The target was UPF0102 protein Hipma_1460 from Hippea.

Target sequence, possibly a single domain of the protein: MLRLRKKDSNKIGRWAEEKAAHLLKNNGYTIIQRNFHCRDGEIDIIAQKGDLLVFIEVKARFDGSEPLEFVDLKKRSKIIKCAKFYMLKYKISDVDIRFDAIGIIKDATNWIKNAFMEE

Starting nanobody, numbered sequentially along the chain: QVQLVESGGGLVQAGGSLRLSCAASGFEGVVWRMEWYRQAPGKEREGVSRIYAGGHGTRYADSVKGRFTISRDNAKNTVYLQMNSLKPEDTAVYYCNVGTGDEDEPLQTYWGQGTQVTVSA

Backbone model:
Amino acid sequence: MLRLRKKDSNKIGRWAEEKAAHLLKNNGYTIIQRNFHCRDGEIDIIAQKGDLLVFIEVKARFDGSEPLEFVDLKKRSKIIKCAKFYMLKYKISDVDIRFDAIGIIKDATNWIKNAFMEE
Amino acid sequence: QVQLVESGGGLVQAGGSLRLSCAASGFEGVVWRMEWYRQAPGKEREGVSRIYAGGHGTRYADSVKGRFTISRDNAKNTVYLQMNSLKPEDTAVYYCNVGTGDEDEPLQTYWGQGTQVTVSA
Repeated sequence: MLRLRKKDSNKIGRWAEEKAAHLLKNNGYTIIQRNFHCRDGEIDIIAQKGDLLVFIEVKARFDGSEPLEFVDLKKRSKIIKCAKFYMLKYKISDVDIRFDAIGIIKDATNWIKNAFMEE
Repeated sequence: QVQLVESGGGLVQAGGSLRLSCAASGFEGVVWRMEWYRQAPGKEREGVSRIYAGGHGTRYADSVKGRFTISRDNAKNTVYLQMNSLKPEDTAVYYCNVGTGDEDEPLQTYWGQGTQVTVSA
């Protein structure tokens, strides 16, 4: 049975991003950009709260089988490089930076702050 | 379509105060960053102060720390620069710079026309 086509997966991904955006706004974050593409990667949501600039990876799961805390090292490196490019491009300085992951598993939301660090 | 309305400049004696305002309108999304710059005759434009969304994340040039205070009113999309203990060296055209973001669009920046501040000895 072909219930989970590419089209359906993209729809769930968009839904998950909207839920994550809503969660961030409800917690006092200002979303300044979504789906920022750079040559080597992509950042799903970029949000700001005071002096804090947060780069968020959103993960959606159909079956809830994978733990959210896992963002592989290759993906982390790409997100960090893309974040540095974003800050250079828009001349963003003198801010604190945080990398978060937000998982949408069925109807549950799991927000991991400081899911990885740029060291 | 984006408009920045600057006001509050003028002539003031040394030691006096002025309050500059810059109101942003005609944009989509949020004003995530507001900045003040100034340019004195014969000099390059220099940054004076910056404030991020939520009214935090303030920065000041060393030459104005303790004398100038930046603030914003998010409901009015207006940034203020309270300038106290003014010196002749503060004489310049003051410019507002506003950064906007509309979630799915690239960030944009806009400049005001400038407002003259003249501080007499």

Every structure and binding outcome here was a computed prediction, with no experimental measurement behind it.

The first candidate carried R50K/A53M/L107F. In the binder's CDR2, Arg50 grazed the target's Asp51, Ser93 and Asp94, and Ala53 rested on Thr30, while Leu107 in CDR3 sat against the target's Ile32, Tyr86 and Tyr90. The variant was predicted to perform worse than its parent, the starting design. It had no reliable pose. The larger methionine and phenylalanine may have crowded the interface, but no single swap could be blamed.

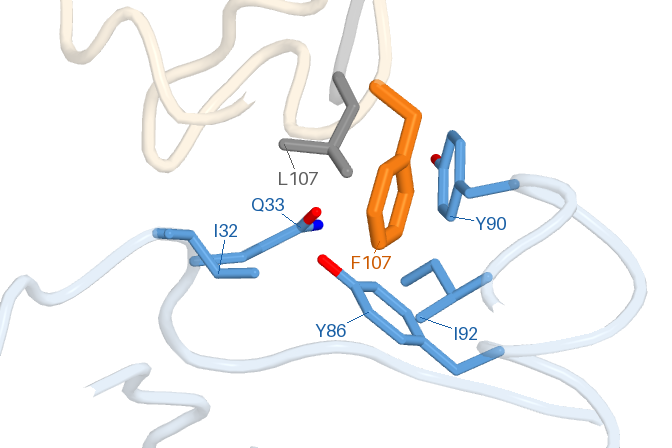
L107F laid onto the parent's pose, with the old side chain gray, the new one orange, and the target's Ile32, Gln33, Tyr86, Tyr90 and Ile92 blue. Throughout, dashed lines are the polar contacts of just the one model drawn; some don't hold up in repeat predictions, and the text doesn't count them.

E105Y replaced a CDR3 glutamate that only brushed the target's Gln33. The binder's predicted hold on the target was weaker. The complex could not be modelled with confidence, and so faint an original contact did little to explain the loss.

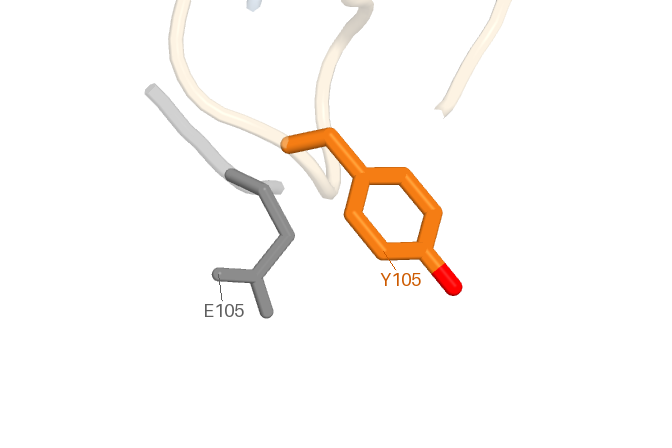
E105Y, with no target residue near enough to be drawn.

E103R reversed a charge in CDR3. Glu103 formed salt bridges with the target's Lys25 and Arg34, lay against Ile31 and Arg34, and shared a backbone hydrogen bond with Arg34. The swap was expected to make binding weaker, and no dependable pose emerged. Arginine would have given up both salt bridges and probably been repelled by the two positive partners.

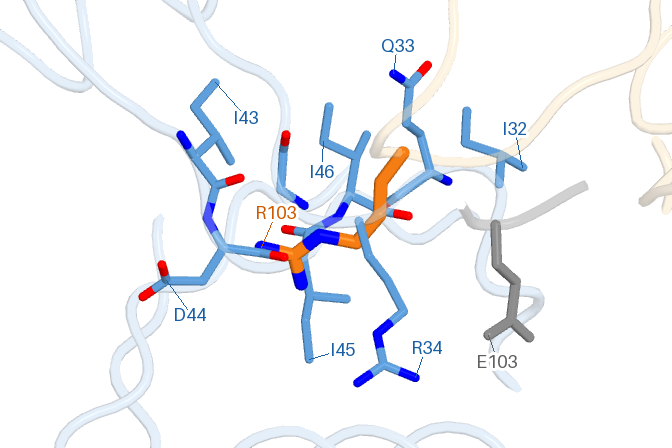
E103R laid onto the parent's pose, with target residues including Ile32, Gln33, Arg34 and Asn35.

R50N put a short, neutral amide in place of the CDR2 arginine that skimmed the target's Asp51, Ser93 and Asp94. Under this swap, predicted binding was worse and the binder's placement uncertain. Arginine's reach toward the two aspartates may have been useful in this parent, although its contacts were light.

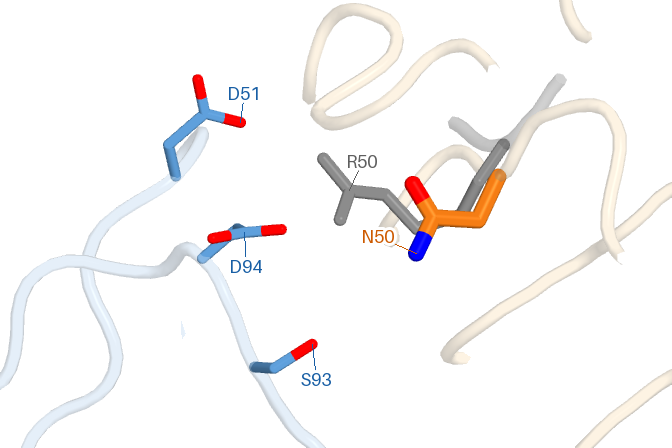
R50N with the target's Asp51, Ser93 and Asp94.

The next candidate was Y52V/E103Y/D104T. Tyr52 in CDR2 leaned on the target's Gln48 and Val95, Glu103 held its salt bridges to Lys25 and Arg34, and neighboring Asp104 lightly met the target's Arg34 and Asn35. The change seemed to hurt predicted binding, leaving no settled pose. Removing two negative charges near Arg34 was a plausible cause, as was losing the broad ring of Tyr52.

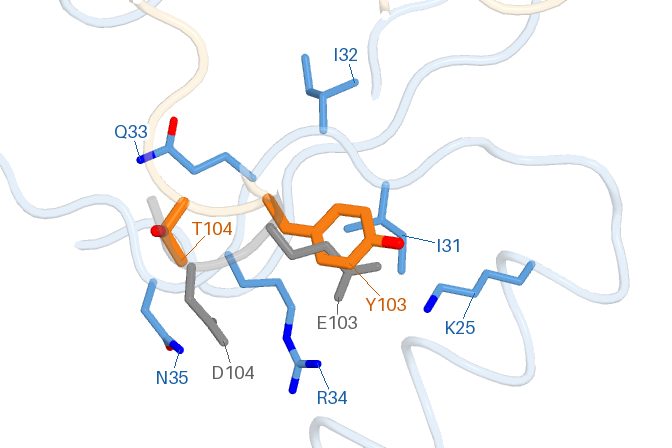
E103Y/D104T laid onto the parent's pose, with target residues including Lys25, Ile31, Arg34 and Asn35.

A53N/G101I/L107D altered Ala53, which lay on the target's Thr30, Gly101 in CDR3, which grazed Ile32, and Leu107, which covered Ile32, Tyr86 and Tyr90. This candidate was computed to perform worse than the parent and could not be placed reliably. A charged aspartate probably suited that hydrophobic patch poorly, though the other swaps may have contributed.

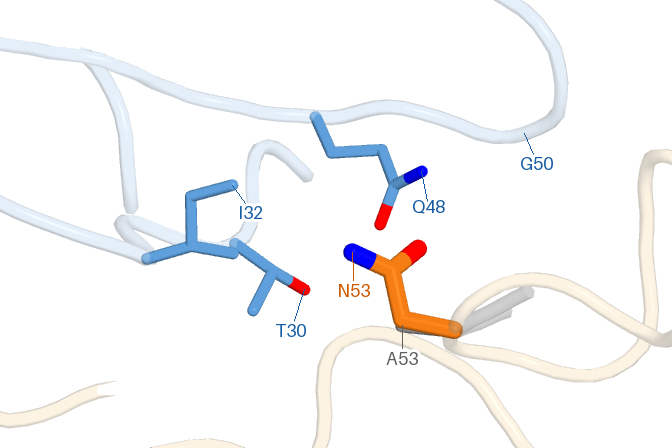
A53N laid onto the parent's pose, with the target's Thr30, Ile32, Gln48 and Gly50.

E105K reversed the charge of the CDR3 glutamate at the fringe of the target's Gln33. The modelled hold on the target was stronger, and this candidate became the parent. Lys105 made only glancing contact with the target's Ile32 and Gln33, which did not explain the gain. Since tyrosine had fared worse here, simply removing the acid was apparently not enough.

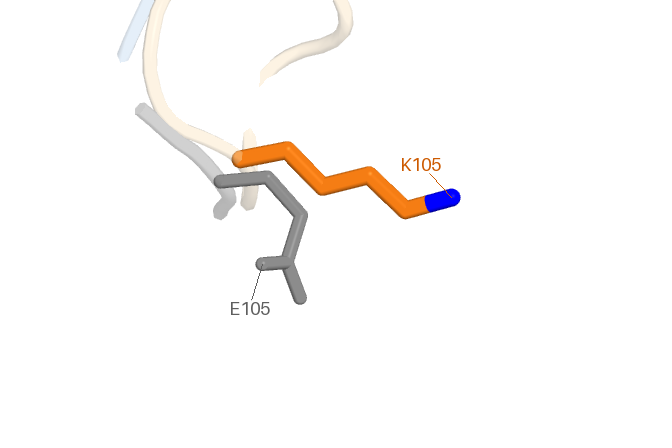
E105K, with no target residue within drawing range.

In G54Q/T100S/L107P, Gly54 in CDR2 and Thr100 in CDR3 had no lasting target contact, whereas Leu107 rested on the target's Ile32, Tyr86 and Tyr90. Adding these swaps was expected to make binding far weaker. No trustworthy pose was found. Proline restricts the backbone and has less reach than leucine, so it may have disturbed CDR3 in this combination.

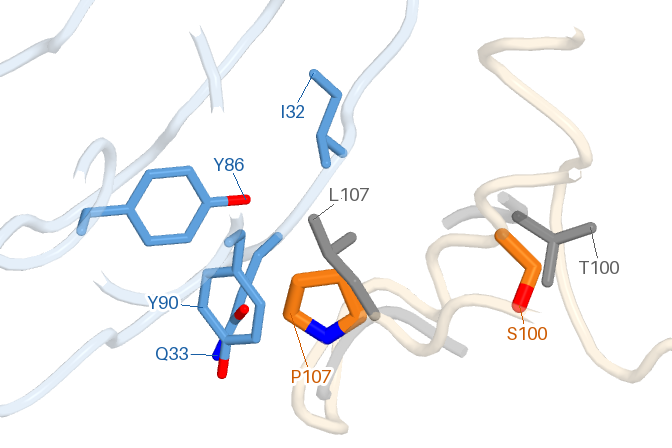
L107P/T100S with the target's Ile32, Gln33, Tyr86 and Tyr90.

G54Q/T100S/G101V paired the same two swaps at non-contacting positions with one at Gly101, which just reached the target's Ile32. Under these swaps, computed binding was worse and the pose unresolved. Changing two adjacent CDR3 residues might have shifted the loop, but the old contacts offered no clear explanation.

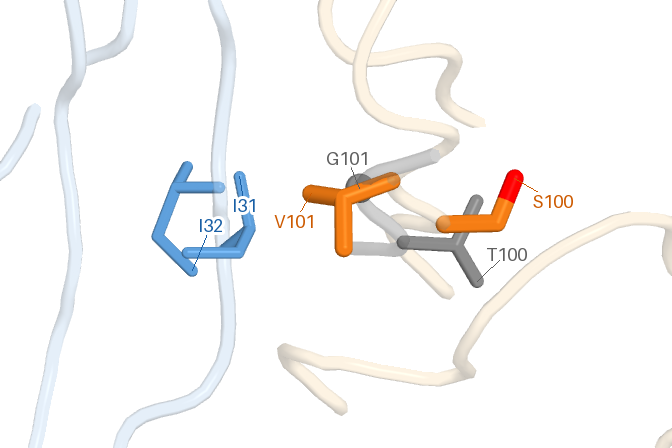
G101V/T100S with the target's Ile31 and Ile32.

G54Q was then tried alone, adding a polar side chain where the CDR2 glycine had no steady partner. The change seemed to do little or nothing to predicted binding, and the parent was kept. Gln54 donated or accepted a hydrogen bond at the target's Thr30, which may only have repaid the cost of taking both groups away from water. Glutamine alone therefore did not account for the two preceding losses.

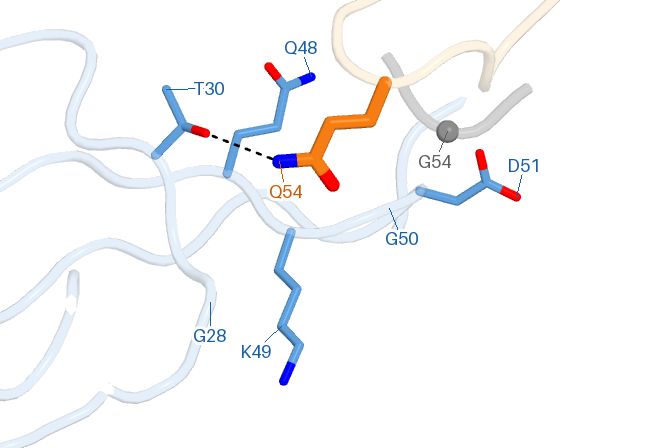
G54Q with target residues including Thr30, Gln48, Lys49 and Gly50.

L107Q put an amide in place of the leucine lying across the target's Ile32, Tyr86 and Tyr90. The variant was predicted to perform far worse than the parent, with no credible pose. As a lone swap, it suggested that this patch needed a nonpolar partner, in line with the earlier result for the candidate carrying aspartate.

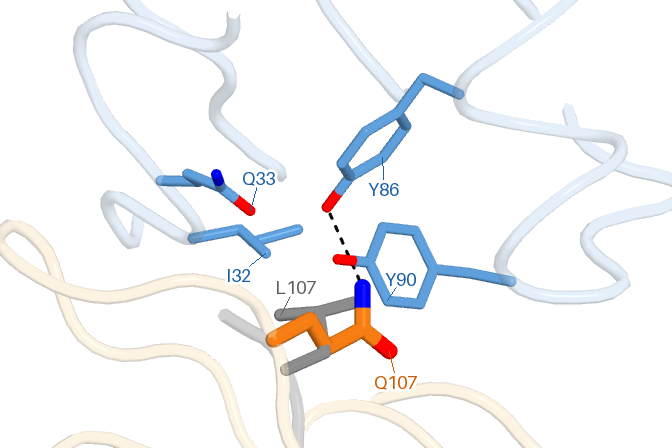
L107Q with the target's Ile32, Gln33, Tyr86 and Tyr90.

V30K/G54Q/L107P changed Val30 in CDR1, which sat against the target's Thr30, along with the non-contacting Gly54 and Leu107 on the hydrophobic patch. The binder's predicted hold was far weaker, and its position could not be established. Altering two nonpolar contacts at once may have cost too much, though their effects were not separated.

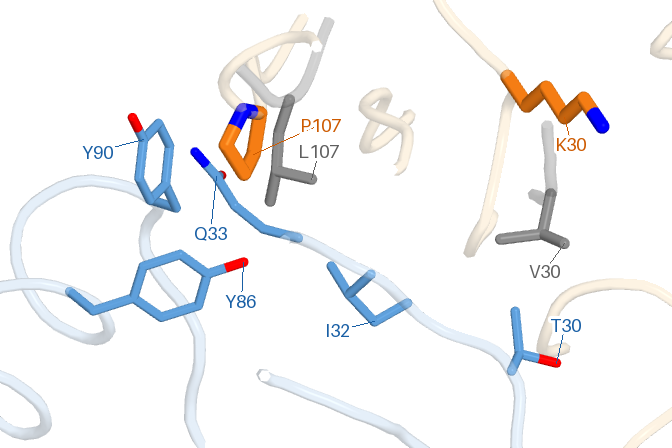
L107P/V30K with the target's Thr30, Ile32, Gln33, Tyr86 and Tyr90.

G54Q/G99V/L107P replaced two glycines without steady contacts, Gly54 in CDR2 and Gly99 in CDR3, plus the leucine on the target's Ile32, Tyr86 and Tyr90. Adding these swaps was expected to make binding far tighter, and the candidate became the parent. Gln54 hydrogen-bonded to the target's Thr30 and to the backbone of Gln48 and Gly50, also resting on Gly50. Pro107 settled against the target's Gln33 and Tyr90. The binder's Trp32 in CDR1 gained contacts with Tyr86 and Tyr90 and a hydrogen bond to Gln48, while Glu103 lost its backbone bond to Arg34.

Val99 had no steady contact, yet the other two swaps had fared badly alongside T100S or V30K. It may have shaped CDR3 to accommodate proline, but no candidate isolated its effect.

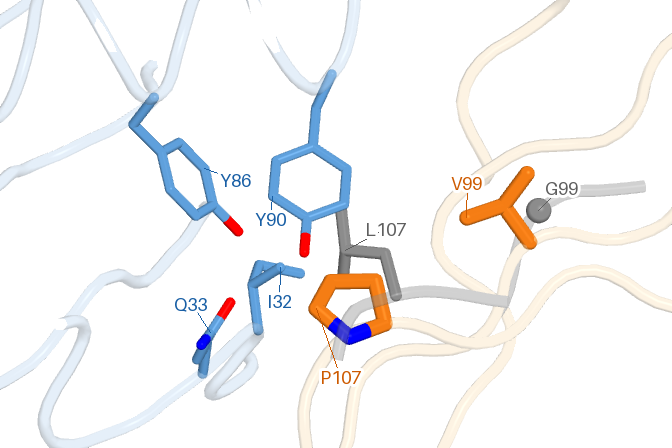
L107P/G99V with the target's Ile32, Gln33, Tyr86 and Tyr90.

Q54G/G101Y/P107L reversed two of those swaps and enlarged Gly101, which grazed the target's Ile31 and Ile32. Gln54 had bonded to the target's Thr30, Gln48 and Gly50, and Pro107 had rested on Gln33 and Tyr90. Under these swaps, modelled binding was far worse, with no convincing pose. The lost hydrogen bonds, a reshaped CDR3 or the bulk of tyrosine could each have been responsible.

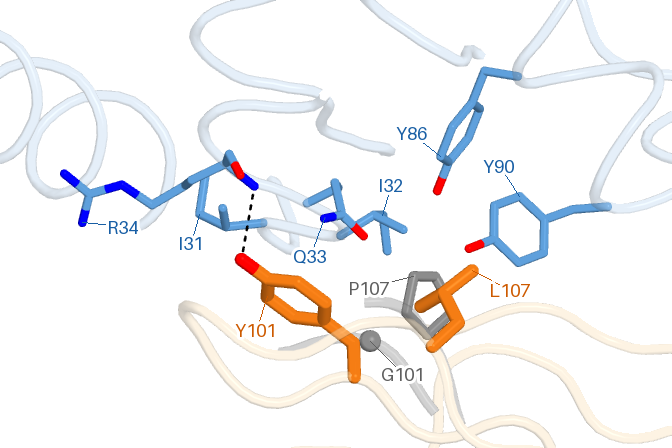
P107L/G101Y with target residues including Ile31, Ile32, Gln33 and Tyr90.

V30K alone exchanged the CDR1 valine on the target's Thr30 for a long, charged side chain. The change seemed to hurt predicted binding severely, and the pose became uncertain. This parent probably relied on valine's compact contact with the threonine.

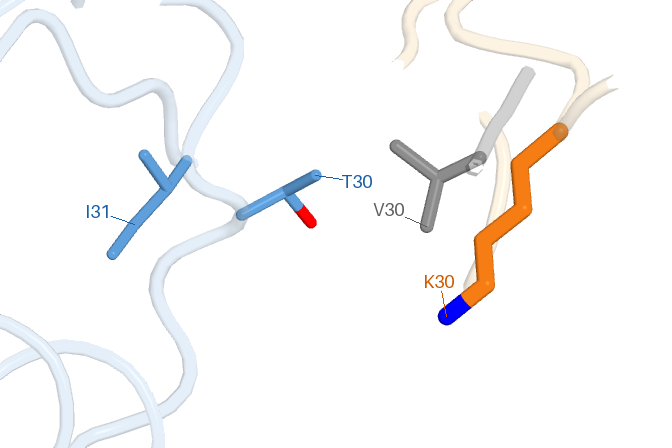
V30K with the target's Thr30 and Ile31.

E103W replaced the glutamate that bridged to the target's Lys25 and Arg34 and lay against Ile31. The candidate was computed to perform far worse than the parent and yielded no reliable complex. Like arginine and tyrosine before it, tryptophan was larger and lacked the negative charge that this basic site apparently favored.

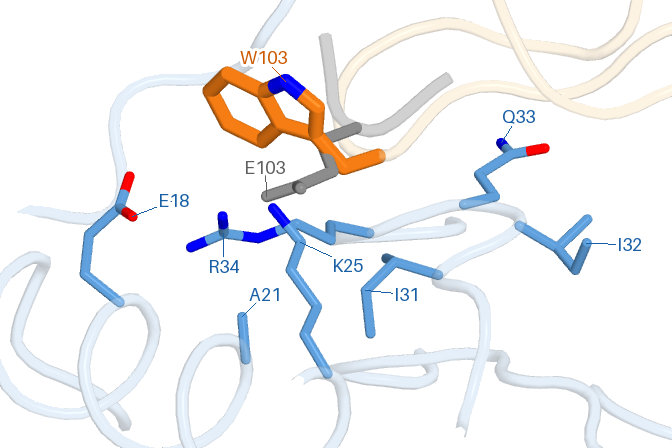
E103W with target residues including Lys25, Ile31, Gln33 and Arg34.

V30K/R50H/G101V changed Val30 on the target's Thr30, Gly101 at the edge of Ile31 and Ile32, and Arg50. In this parent, Arg50 formed a salt bridge with the target's Asp94 and hydrogen bonds to Ser93 and the Lys91 backbone. The predicted hold on the target was stronger, and all three swaps were carried forward.

Val101 now lay against the target's Ile32, while Lys30 only brushed Thr30 and His50 only skimmed Lys91, Ser93 and Asp94. The binder's framework Tyr37 gained a hydrogen bond to the target's Lys91, and Gln54 gained contact with Gln48 and Lys49 but lost its bond to the Gln48 backbone. The binder's Trp32 also left Tyr86, and its Asp102 lost a backbone bond to the target's Ile32. Better coverage of Ile32 may have helped, but V30K alone and G101V in another combination had both fared worse, so the gain could only be assigned to the set.

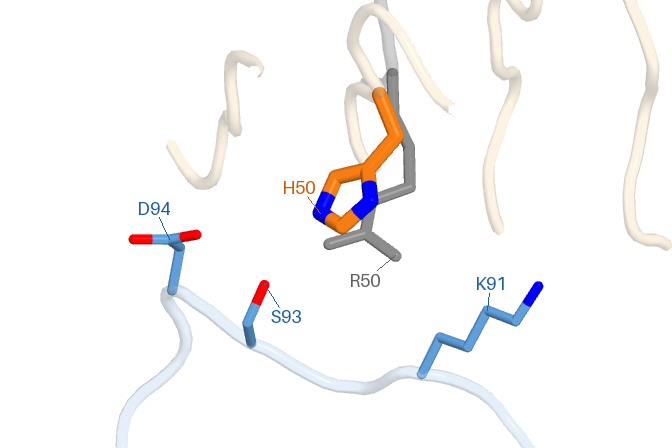
R50H with the target's Lys91, Ser93 and Asp94.

That candidate, V30K/R50H/G54Q/G99V/G101V/E105K/L107P relative to the start, was the best overall. It had a confidently modelled interface and was predicted to bind far better than the starting nanobody.

Final sequence: QVQLVESGGGLVQAGGSLRLSCAASGFEGKVWRMEWYRQAPGKEREGVSHIYAQGHGTRYADSVKGRFTISRDNAKNTVYLQMNSLKPEDTAVYYCNVVTVDEDKPPQTYWGQGTQVTVSA

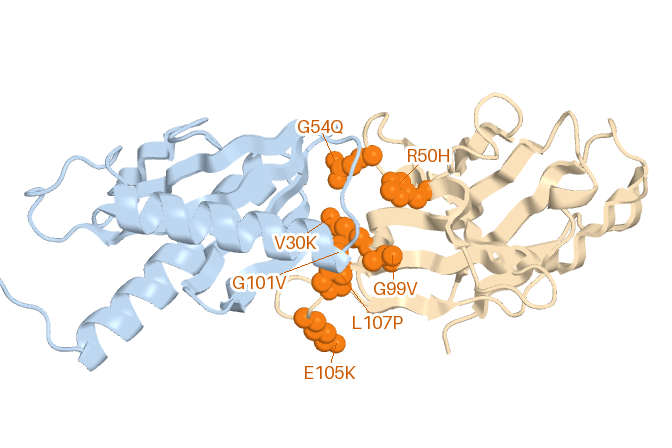
The final complex, with the target pale blue, the binder pale orange and side chains that differ from the start as orange spheres.

The predictions favored a binder that covered the target's Ile32, Tyr90 and Ile92 with nonpolar side chains and met its Lys25 and Arg34 with an acid. The binder's Trp32, Val101 and Pro107 supplied the cover, and Glu103 the charge. Around this core, the target's strand and loop residues took hydrogen-bonding partners: Gln54 for Thr30 and Gly50, His56 and the Gly57 backbone for Asp51, and Tyr52 for the Ser93 backbone, with its ring on Val95. The binder's Arg33 and Tyr37 likewise bonded to the target's Tyr90 backbone and Lys91, respectively. Lysine was favored at binder position 105, for reasons the contacts did not reveal.

The predictions disfavored positive or aromatic residues at binder position 103, polar or charged ones at 107, tyrosine at 105 and asparagine at 50. Pro107, Val101 and Lys30 each appeared in both improved and weakened candidates, so they were favored only with the swaps that accompanied their gains.